The binder covered a patch of the bacterial mitomycin resistance protein made of several helices and their adjoining loops. Polar and charged side chains shared this surface with a few nonpolar ones, including a cysteine, a proline and a phenylalanine in a row.

Target sequence: MNPDKVDRSRVSTHTDLPNIGKAGAKDLELLGIHTPEQLKSQCPFEMYARLCQQTATRHDPCVIDVFISITRFINGEAPRPWWAYTAERKQVLQDKQ

Starting antibody Fv: VH: QVQLQESGPGLVKPSETLSLTCTVSGFSISYYVLHWVRQAPGKGLEWLGVISYFGVTDYNTPFTSRLTISVDTSKNQFSLKLSSVTAADTAVYYCARQDSLALAHWGQGTLVTVSS VL: EIVLTQSPDFQSVTPKEKVTITCRASQSLSNSLHWYQQKPDQSPKLLIKHANTLESGIPSRFSGSGSGTDFTLTINSLEAEDAATYYCQQSLSLPFTFGQGTKLEIK

Structure prediction before any mutation:
Amino acid sequence: MNPDKVDRSRVSTHTDLPNIGKAGAKDLELLGIHTPEQLKSQCPFEMYARLCQQTATRHDPCVIDVFISITRFINGEAPRPWWAYTAERKQVLQDKQ
Amino acid sequence: QVQLQESGPGLVKPSETLSLTCTVSGFSISYYVLHWVRQAPGKGLEWLGVISYFGVTDYNTPFTSRLTISVDTSKNQFSLKLSSVTAADTAVYYCARQDSLALAHWGQGTLVTVSS
Amino acid sequence: EIVLTQSPDFQSVTPKEKVTITCRASQSLSNSLHWYQQKPDQSPKLLIKHANTLESGIPSRFSGSGSGTDFTLTINSLEAEDAATYYCQQSLSLPFTFGQGTKLEIK
């Protein structure tokens, strides 16, 4: 859903989350994430690594930014477009090295 | 090799604060979700709380007023403080790393006894 | 919070037998249920994740099944080293909760 249209009080399914469409909802189900609430205890970097392993595909790194956006949102942050998190993703991946 | 190790005083007096540290190796603490779990002697496992990779905490309901979980990324450590302890807080305390929603890696546990 | 009820509390078993342990949830979990083994004086060890996925390094005699509210851990040819307490744990919602445990003893 476009972040500008997200209403926290109406979130019940994956597509109610910011930056999540049909493809993103399928990815979350592949990861064993069945409800938005389960994202409270998720790490977006671990989610990305697991998605790549399970699909045998190296996904676009912006998928990490999407996962950051939804984990932050479910933990109380305002909904934001995924590209608001690109700098954070790059910083964390550099520090992991 | 992923390793977690709990440390802290084995004996704590009633009404004082129980303080434990989990030191990890083989991974960066800033990349994982970390949990505390305890087990009273002869009893089952009790989930205490979690800290997200970016420092947000969630605690089991009975502990919300007494429990603090924090992280020190520079030391690759996270910690537990439980205030106002009683004999009911006597338990083996475990730290654990979450992988795929499951608690895949556990420390060896440390017994904390609350006694005068 | 989600309550997990295991059955039985205790079971005395003979080596080579098939053993089943059940876990029932107070609400649907989909596959957000995991199984742990705890031997005396040891920390818990993850056996099965997401109801039926065997953790790396766990012997193939262990398997998990179920979805929703009813889950089963199966040991298809019990070894003496499998004497332990077994716990189910749900990860659908916080707080995470465990079953009360099932203790297996060798006859």
């Amino acid at each position: 859903m476009n972040p500008d249209k997200v209403d926290r009080s109406r979130v019940s399914t994956h597509t109610d989350l910011p930056n999540i469409g049909k493809a993103g909802a399928k990815d979350l189900e592949l990861l064993g994430i069945h409800t938005p609430e389960q994202l409270k205890s998720q790490c977006p970097f671990e989610m990305y690594a697991r998605l790549c392993q399970q699909t045998a595909t190296r996904h676009d790194p912006c998928v990490i930014d999407v996962f950051i956006s939804i984990t932050r949102f479910i933990n109380g942050e305002a909904p934001r477009p995924w590209w608001a998190y690109t700098a954070e993703r790059k910083q964390v991946l550099q520090d992991k090295q | 090799q992923v390793q977690l190790q709990e440390s802290g005083p084995g004996l704590v007096k009633p009404s004082e604060t129980l303080s434990l540290t989990c030191t990890v190796s083989g991974f960066s603490i800033s990349y994982y979700v970390l949990h505390w779990v305890r087990q009273a002697p002869g009893k089952g496992l009790e989930w205490l709380g979690v800290i997200s990779y970016f420092g947000v905490t969630d605690y089991n309901t009975p502990f919300t007023s007494r429990l603090t979980i924090s992280v020190d990324t520079s030391k690759n450590q996270f910690s537990l403080k439980l205030s106002s302890v009683t004999a009911a807080d006597t338990a083996v305390y475990y730290c654990a790393r979450q992988d795929s929603l499951a608690l895949a890696h556990w420390g060896q546990g440390t017994l904390v006894t609350v006694s005068s | 919070e989600i309550v997990l009820t295991q059955s039985p509390d205790f079971q005395s078993v003979t080596p080579k037998e098939k053993v089943t342990i059940t876990c029932r949830a107070s609400q649907s979990l989909s596959n957000s249920l995991h199984w742990y083994q705890q031997k005396p004086d040891q920390s818990p060890k993850l056996l099965i994740k997401h109801a039926n996925t065997l953790e790396s390094g766990i012997p193939s005699r262990f398997s998990g099944s179920g979805s929703g509210t009813d889950f089963t851990l199966t040991i298809n040819s019990l070894e003496a080293e499998d004497a332990a307490t077994y716990y189910c744990q749900q990860s659908l919602s916080l707080p995470f909760t465990f079953g009360q445990g099932t203790k297996l003893e060798i006859k």

All structures and outcomes here were computed rather than measured, so each statement about binding is a prediction from a modelled interface. Numbering is sequential along each chain. Binder residues are marked VH or VL, and unmarked residues are the target's. Each trial was compared with the parent sequence, the best design up to that point.

## Trial 1: VH F54E and VL S32F

VH F54E replaced a ring that lay against target R72 and N75, and VL S32F replaced a serine hydrogen-bonded to Q38. The predicted effect was strongly negative. The antibody had no reliable placement on the target, so its contacts could not explain the loss.

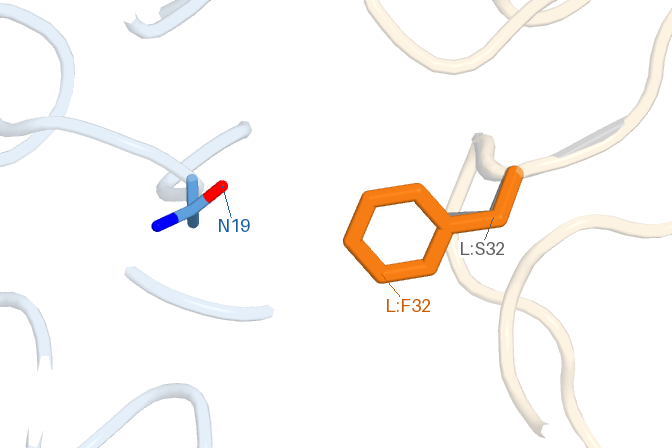
VL S32F near target N19, with the old binder overlaid on the new pose (old side chain gray, new one orange, target blue). These views use one predicted model apiece and draw its polar contacts as dashes; the text counts only contacts that most of the models share.

## Trial 2: VH Y53G and VL S32G

VH Y53G removed a side chain touching C43 and P44, while VL S32G removed the hydroxyl bonded to Q38. This variant was predicted to bind far more weakly. Its pose was uncertain, though two glycines could have both cost contacts and loosened the loops.

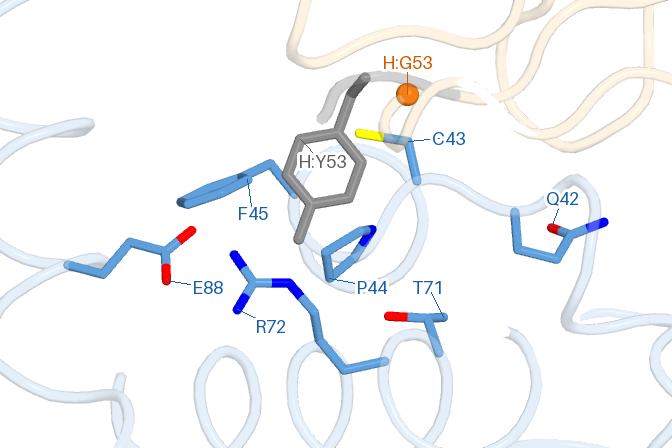
VH Y53G among target C43, P44, F45, T71 and R72.

## Trial 3: VH F54H and VH L101A

VH F54H changed the ring beside R72 and N75, and VH L101A shortened a leucine resting on Q42. Predicted affinity fell sharply. No dependable complex emerged. Both edits reduced nonpolar surface, but their separate costs were unknown.

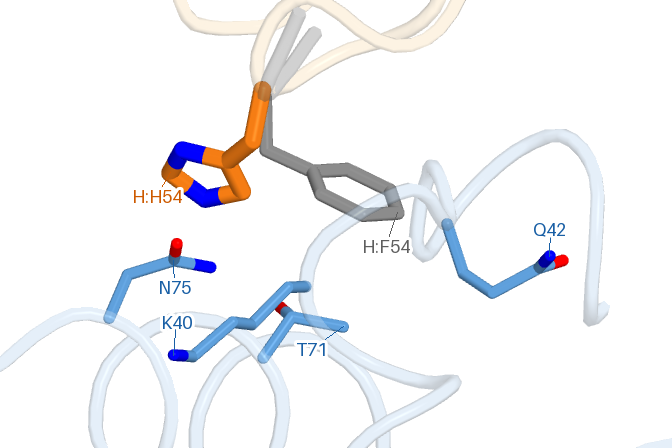
VH F54H with target K40, Q42, T71 and N75, the old binder superimposed on the new pose.

## Trial 4: VH Y31F

VH Y31F took the hydroxyl off a CDR-H1 tyrosine that contacted V92 and K96. The modelled interaction got stronger. The phenylalanine kept both partners and also reached F45, while neighbouring VH Y32 gained contact with E46. A fully nonpolar ring probably suited a site formed by a phenylalanine, a valine and the hydrocarbon part of a lysine. The edit was carried forward.

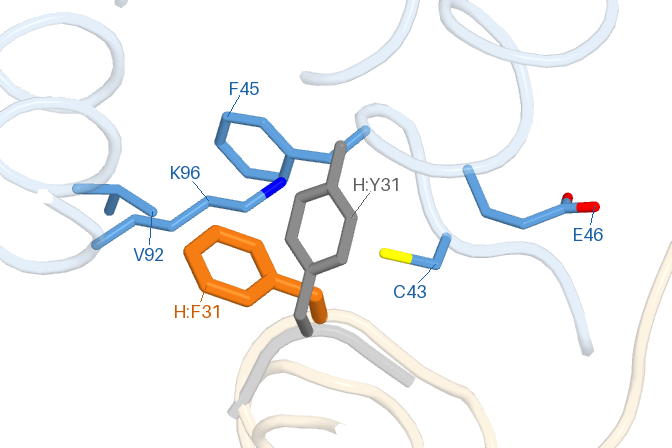
VH Y31F beside target C43, F45, E46, V92 and K96.

## Trial 5: VH F31E and VL S30L

VH F31E put an acid in place of the ring touching F45, V92 and K96, and VL S30L enlarged a serine lying against H34. Together they made the modelled interaction much weaker. The pose was unresolved. A charge at the largely nonpolar VH site was a plausible cause, although the VL edit may have contributed.

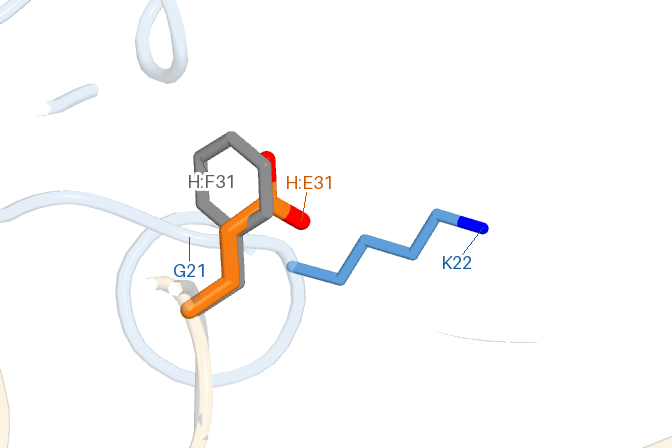
VH F31E near target G21 and K22, with the old binder overlaid on the new pose.

## Trial 6: VH F54E

VH F54E, this time alone, replaced the CDR-H2 phenylalanine that met R72 and N75. Predicted affinity fell steeply. The glutamate still touched R72 and formed a salt bridge with it, and VH V56 picked up contact with N75, but the new acid also sat close to target E88. Repulsion from that like charge and loss of the nonpolar ring probably outweighed the salt bridge.

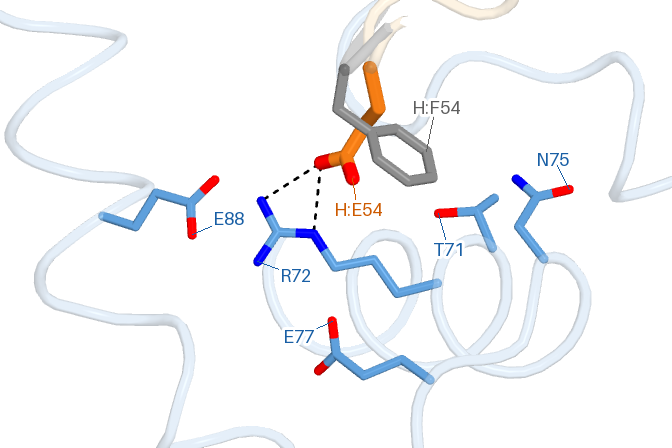
VH F54E with target R72, N75, E77 and E88.

## Trial 7: VL S93Y

VL S93Y placed a large ring at a CDR-L3 position where serine only grazed E37. The design was predicted to bind much more weakly. It could not be positioned reliably, leaving the cause unclear, though the tyrosine may have lacked room.

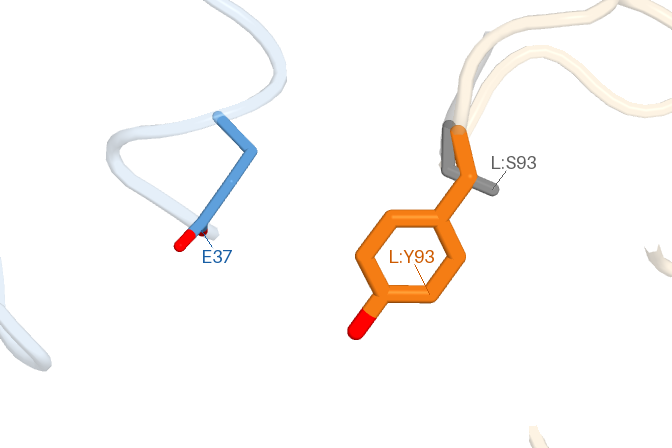
VL S93Y next to target E37.

## Trial 8: VH Y53L and VH L101H

VH Y53L exchanged the ring lying along C43, P44 and F45 for a leucine, and VH L101H altered the residue touching Q42. The pair had a large negative predicted effect. Without a trustworthy pose, the loss could not be traced to particular contacts.

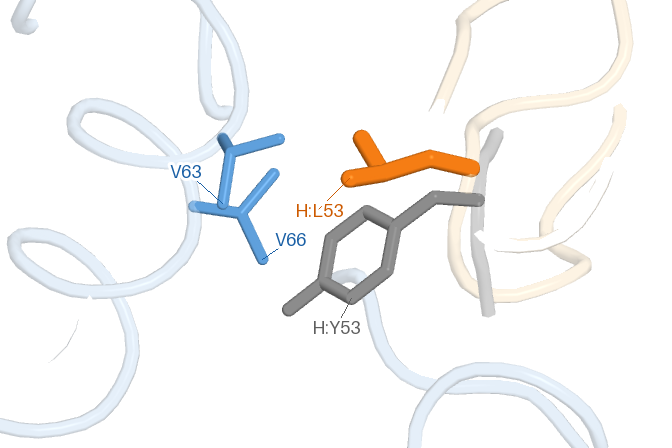
VH Y53L near target V63 and V66, the old binder superimposed on the new pose.

## Trial 9: VH L101D and VL F96G

VH L101D put a charge where leucine met Q42, and VL F96G deleted a ring that just brushed S41. The modelled interaction got far weaker. The aspartate hydrogen-bonded to Q42, while the glycine made no lasting target contact. Elsewhere, VH V56 reached N75 and VL L92 settled against Q38. These gains may have been too small to pay for partly burying an acid or for leaving a gap within the antibody.

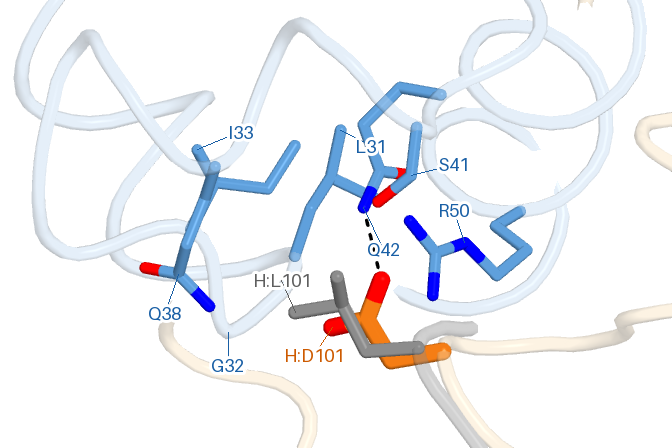
VH L101D among target I33, Q38, S41, Q42 and R50.

## Trial 10: VH S52N and VH F54I

VH S52N lengthened a serine that had no consistent target partner, and VH F54I replaced the ring against R72 and N75. Predicted affinity rose. The asparagine hydrogen-bonded to N75 and the backbone of K40, the isoleucine kept both of the ring's partners, and VH Y53 gained contact with T71. Adding polar bonds while preserving nonpolar packing likely helped, although neither edit was tested alone. Both entered the parent sequence.

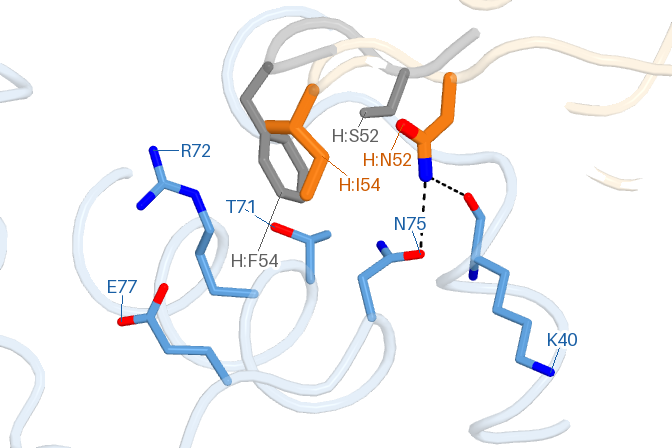
VH S52N and VH F54I with target K40, T71, R72 and N75.

## Trial 11: VH L101Y and VL L92S

VH L101Y enlarged a leucine that by then rested on Q38, and VL L92S shrank one in faint contact with T35 and Q38. The predicted effect was negative. The tyrosine touched I33, Q38 and Q42 and hydrogen-bonded to the Q38 backbone, while the serine stayed peripheral. However, VH Y53 lost its packing against T71, and VH S100 lost a backbone hydrogen bond to Q42. Accommodating the larger ring may have disturbed the fit elsewhere.

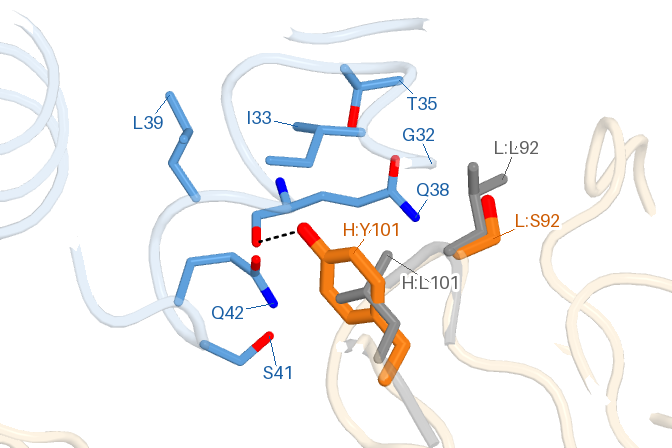
VH L101Y and VL L92S beside target I33, T35, Q38 and Q42.

## Trial 12: VH Y53V and VL N31S

VH Y53V replaced a tyrosine that lay against C43, P44 and T71 and hydrogen-bonded to the last of these. VL N31S shortened an asparagine bonded to H34. Much weaker binding was predicted. The serine kept the H34 bond, but the valine reached only C43, and the bond from the VH S100 backbone to Q42 disappeared. This suggested that the missing ring mattered, without isolating its effect.

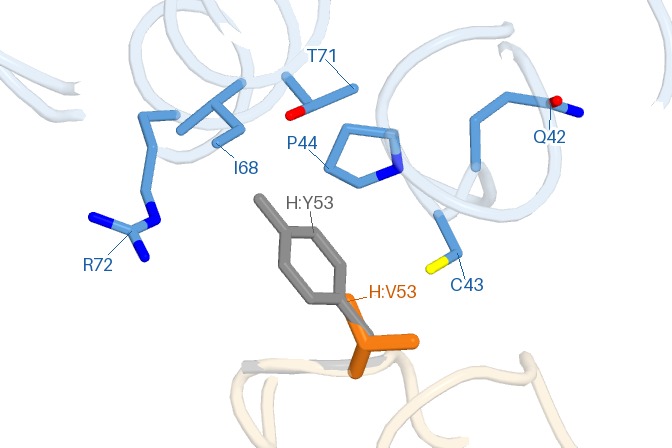
VH Y53V with target Q42, C43, P44 and T71.

## Trial 13: VL S32L

VL S32L swapped the CDR-L1 serine bonded to Q38 for a larger, nonpolar residue. Predicted affinity fell by a wide margin. The leucine touched G32 instead, and the antibody shifted: VH F31 left F45, and VH V33 left S41 and Q42. VH Q98 gained a hydrogen bond to E46 and VL L94 met S41, but acidic VH D99 also came near E46. The original fit probably depended on a small polar side chain facing Q38.

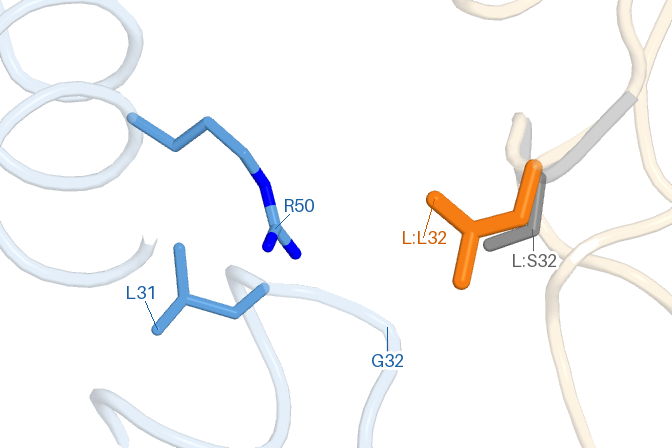
VL S32L near target L31, G32 and R50, with the old binder overlaid on the new pose.

## Trial 14: VL L92T

VL L92T changed the leucine that skimmed T35 and Q38. Predicted affinity was essentially unchanged. Threonine made the same marginal contacts, suggesting that this side chain contributed little. The parent sequence kept its leucine.

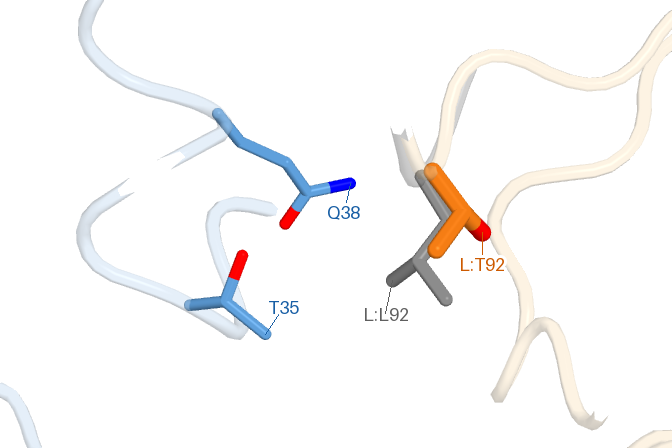
VL L92T next to target T35 and Q38.

## Trial 15: VH V33H and VL L92Q

VH V33H introduced a ring where valine sat against S41 and Q42, and VL L92Q replaced the leucine at the edge of T35 and Q38. The modelled interaction weakened greatly. No well-defined pose was found. Crowding by the histidine was a possible reason, but the two edits were not separated.

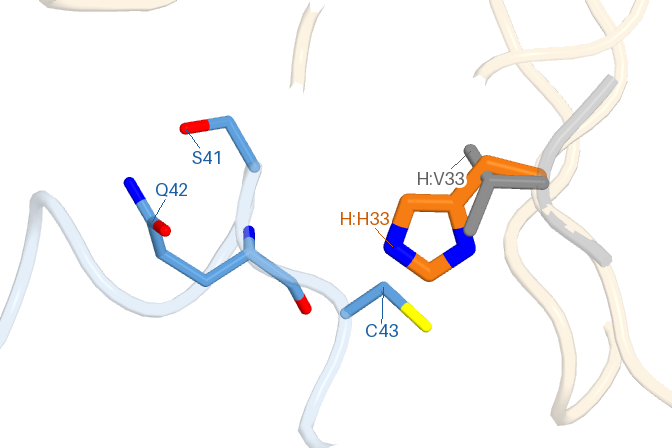
VH V33H with target S41, Q42 and C43, the old binder superimposed on the new pose.

## Trial 16: VH V33S and VL L94F

VH V33S made the residue against S41 and Q42 smaller and polar, and VL L94F enlarged a leucine that scarcely reached E37 and K40. This design was predicted to bind more tightly. The serine touched S41 and hydrogen-bonded to its backbone, and the phenylalanine lay against K40. VH F31 gained contact with C43 and VH L101 with I33, while VH Y53 lost its packing against T71 and VH Q98 its bond to the S41 backbone. A closer polar fit at S41, a ring along the lysine's carbon chain, or both could explain the gain. Both edits were kept.

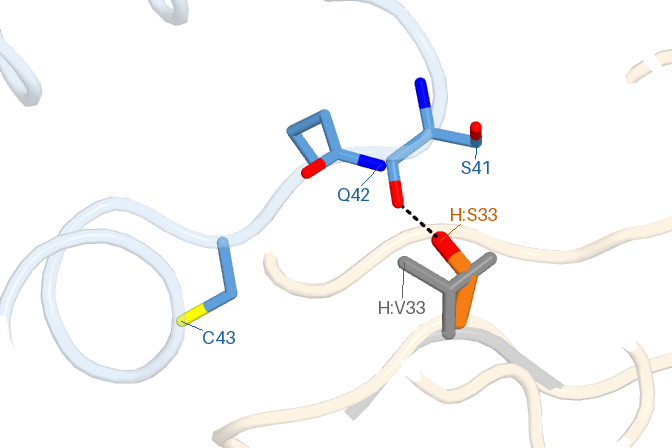
VH V33S beside target S41, Q42 and C43.

## The best design

The trial 16 design ranked highest, combining VH Y31F, VH V33S, VH S52N, VH F54I and VL L94F. It was predicted to bind far more tightly than the starting Fv, and its interface was modelled with confidence.

Final sequences: VH: QVQLQESGPGLVKPSETLSLTCTVSGFSISFYSLHWVRQAPGKGLEWLGVINYIGVTDYNTPFTSRLTISVDTSKNQFSLKLSSVTAADTAVYYCARQDSLALAHWGQGTLVTVSS VL: EIVLTQSPDFQSVTPKEKVTITCRASQSLSNSLHWYQQKPDQSPKLLIKHANTLESGIPSRFSGSGSGTDFTLTINSLEAEDAATYYCQQSLSFPFTFGQGTKLEIK

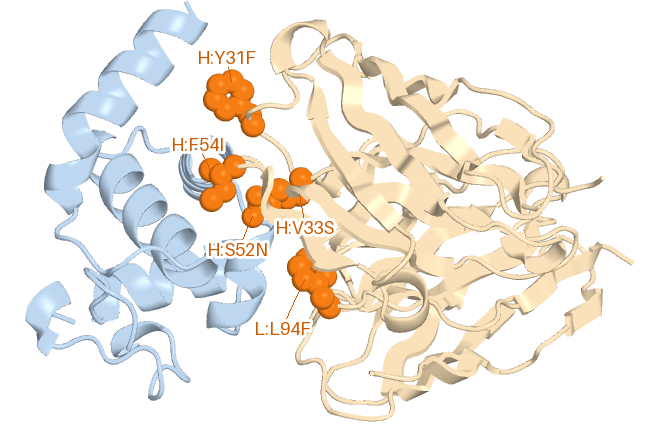
The whole final complex, with the target pale blue, the binder pale orange and side chains that differ from the start as orange spheres.

## What the predictions favored

The predictions favored nonpolar side chains at two sites: phenylalanine at VH 31, against C43, F45, V92 and K96, and isoleucine or phenylalanine at VH 54, against R72 and N75. The best design also kept tyrosine at VH 53, over C43 and P44, and leucine at VH 101, against I33 and Q38. Every variant replacing either fared worse, though each carried a second edit.

Compact polar residues supplied hydrogen bonds, notably serine at VL 32 to Q38, asparagine at VL 31 to H34 and serine at VH 100 to Q42 and R50. Serine at VH 33 and asparagine at VH 52 reached the target backbone at S41 and K40. Like phenylalanine at VL 94, those two were favored as members of paired edits.

The clearest things to avoid were glutamate at VH 54, despite the nearby arginine, and bulky replacements for the serines at VL 32 and VL 93. On this surface, the models did not reward a new salt bridge or extra local contacts when these came with a nearby like charge, and added bulk was best judged by its effect on the whole interface.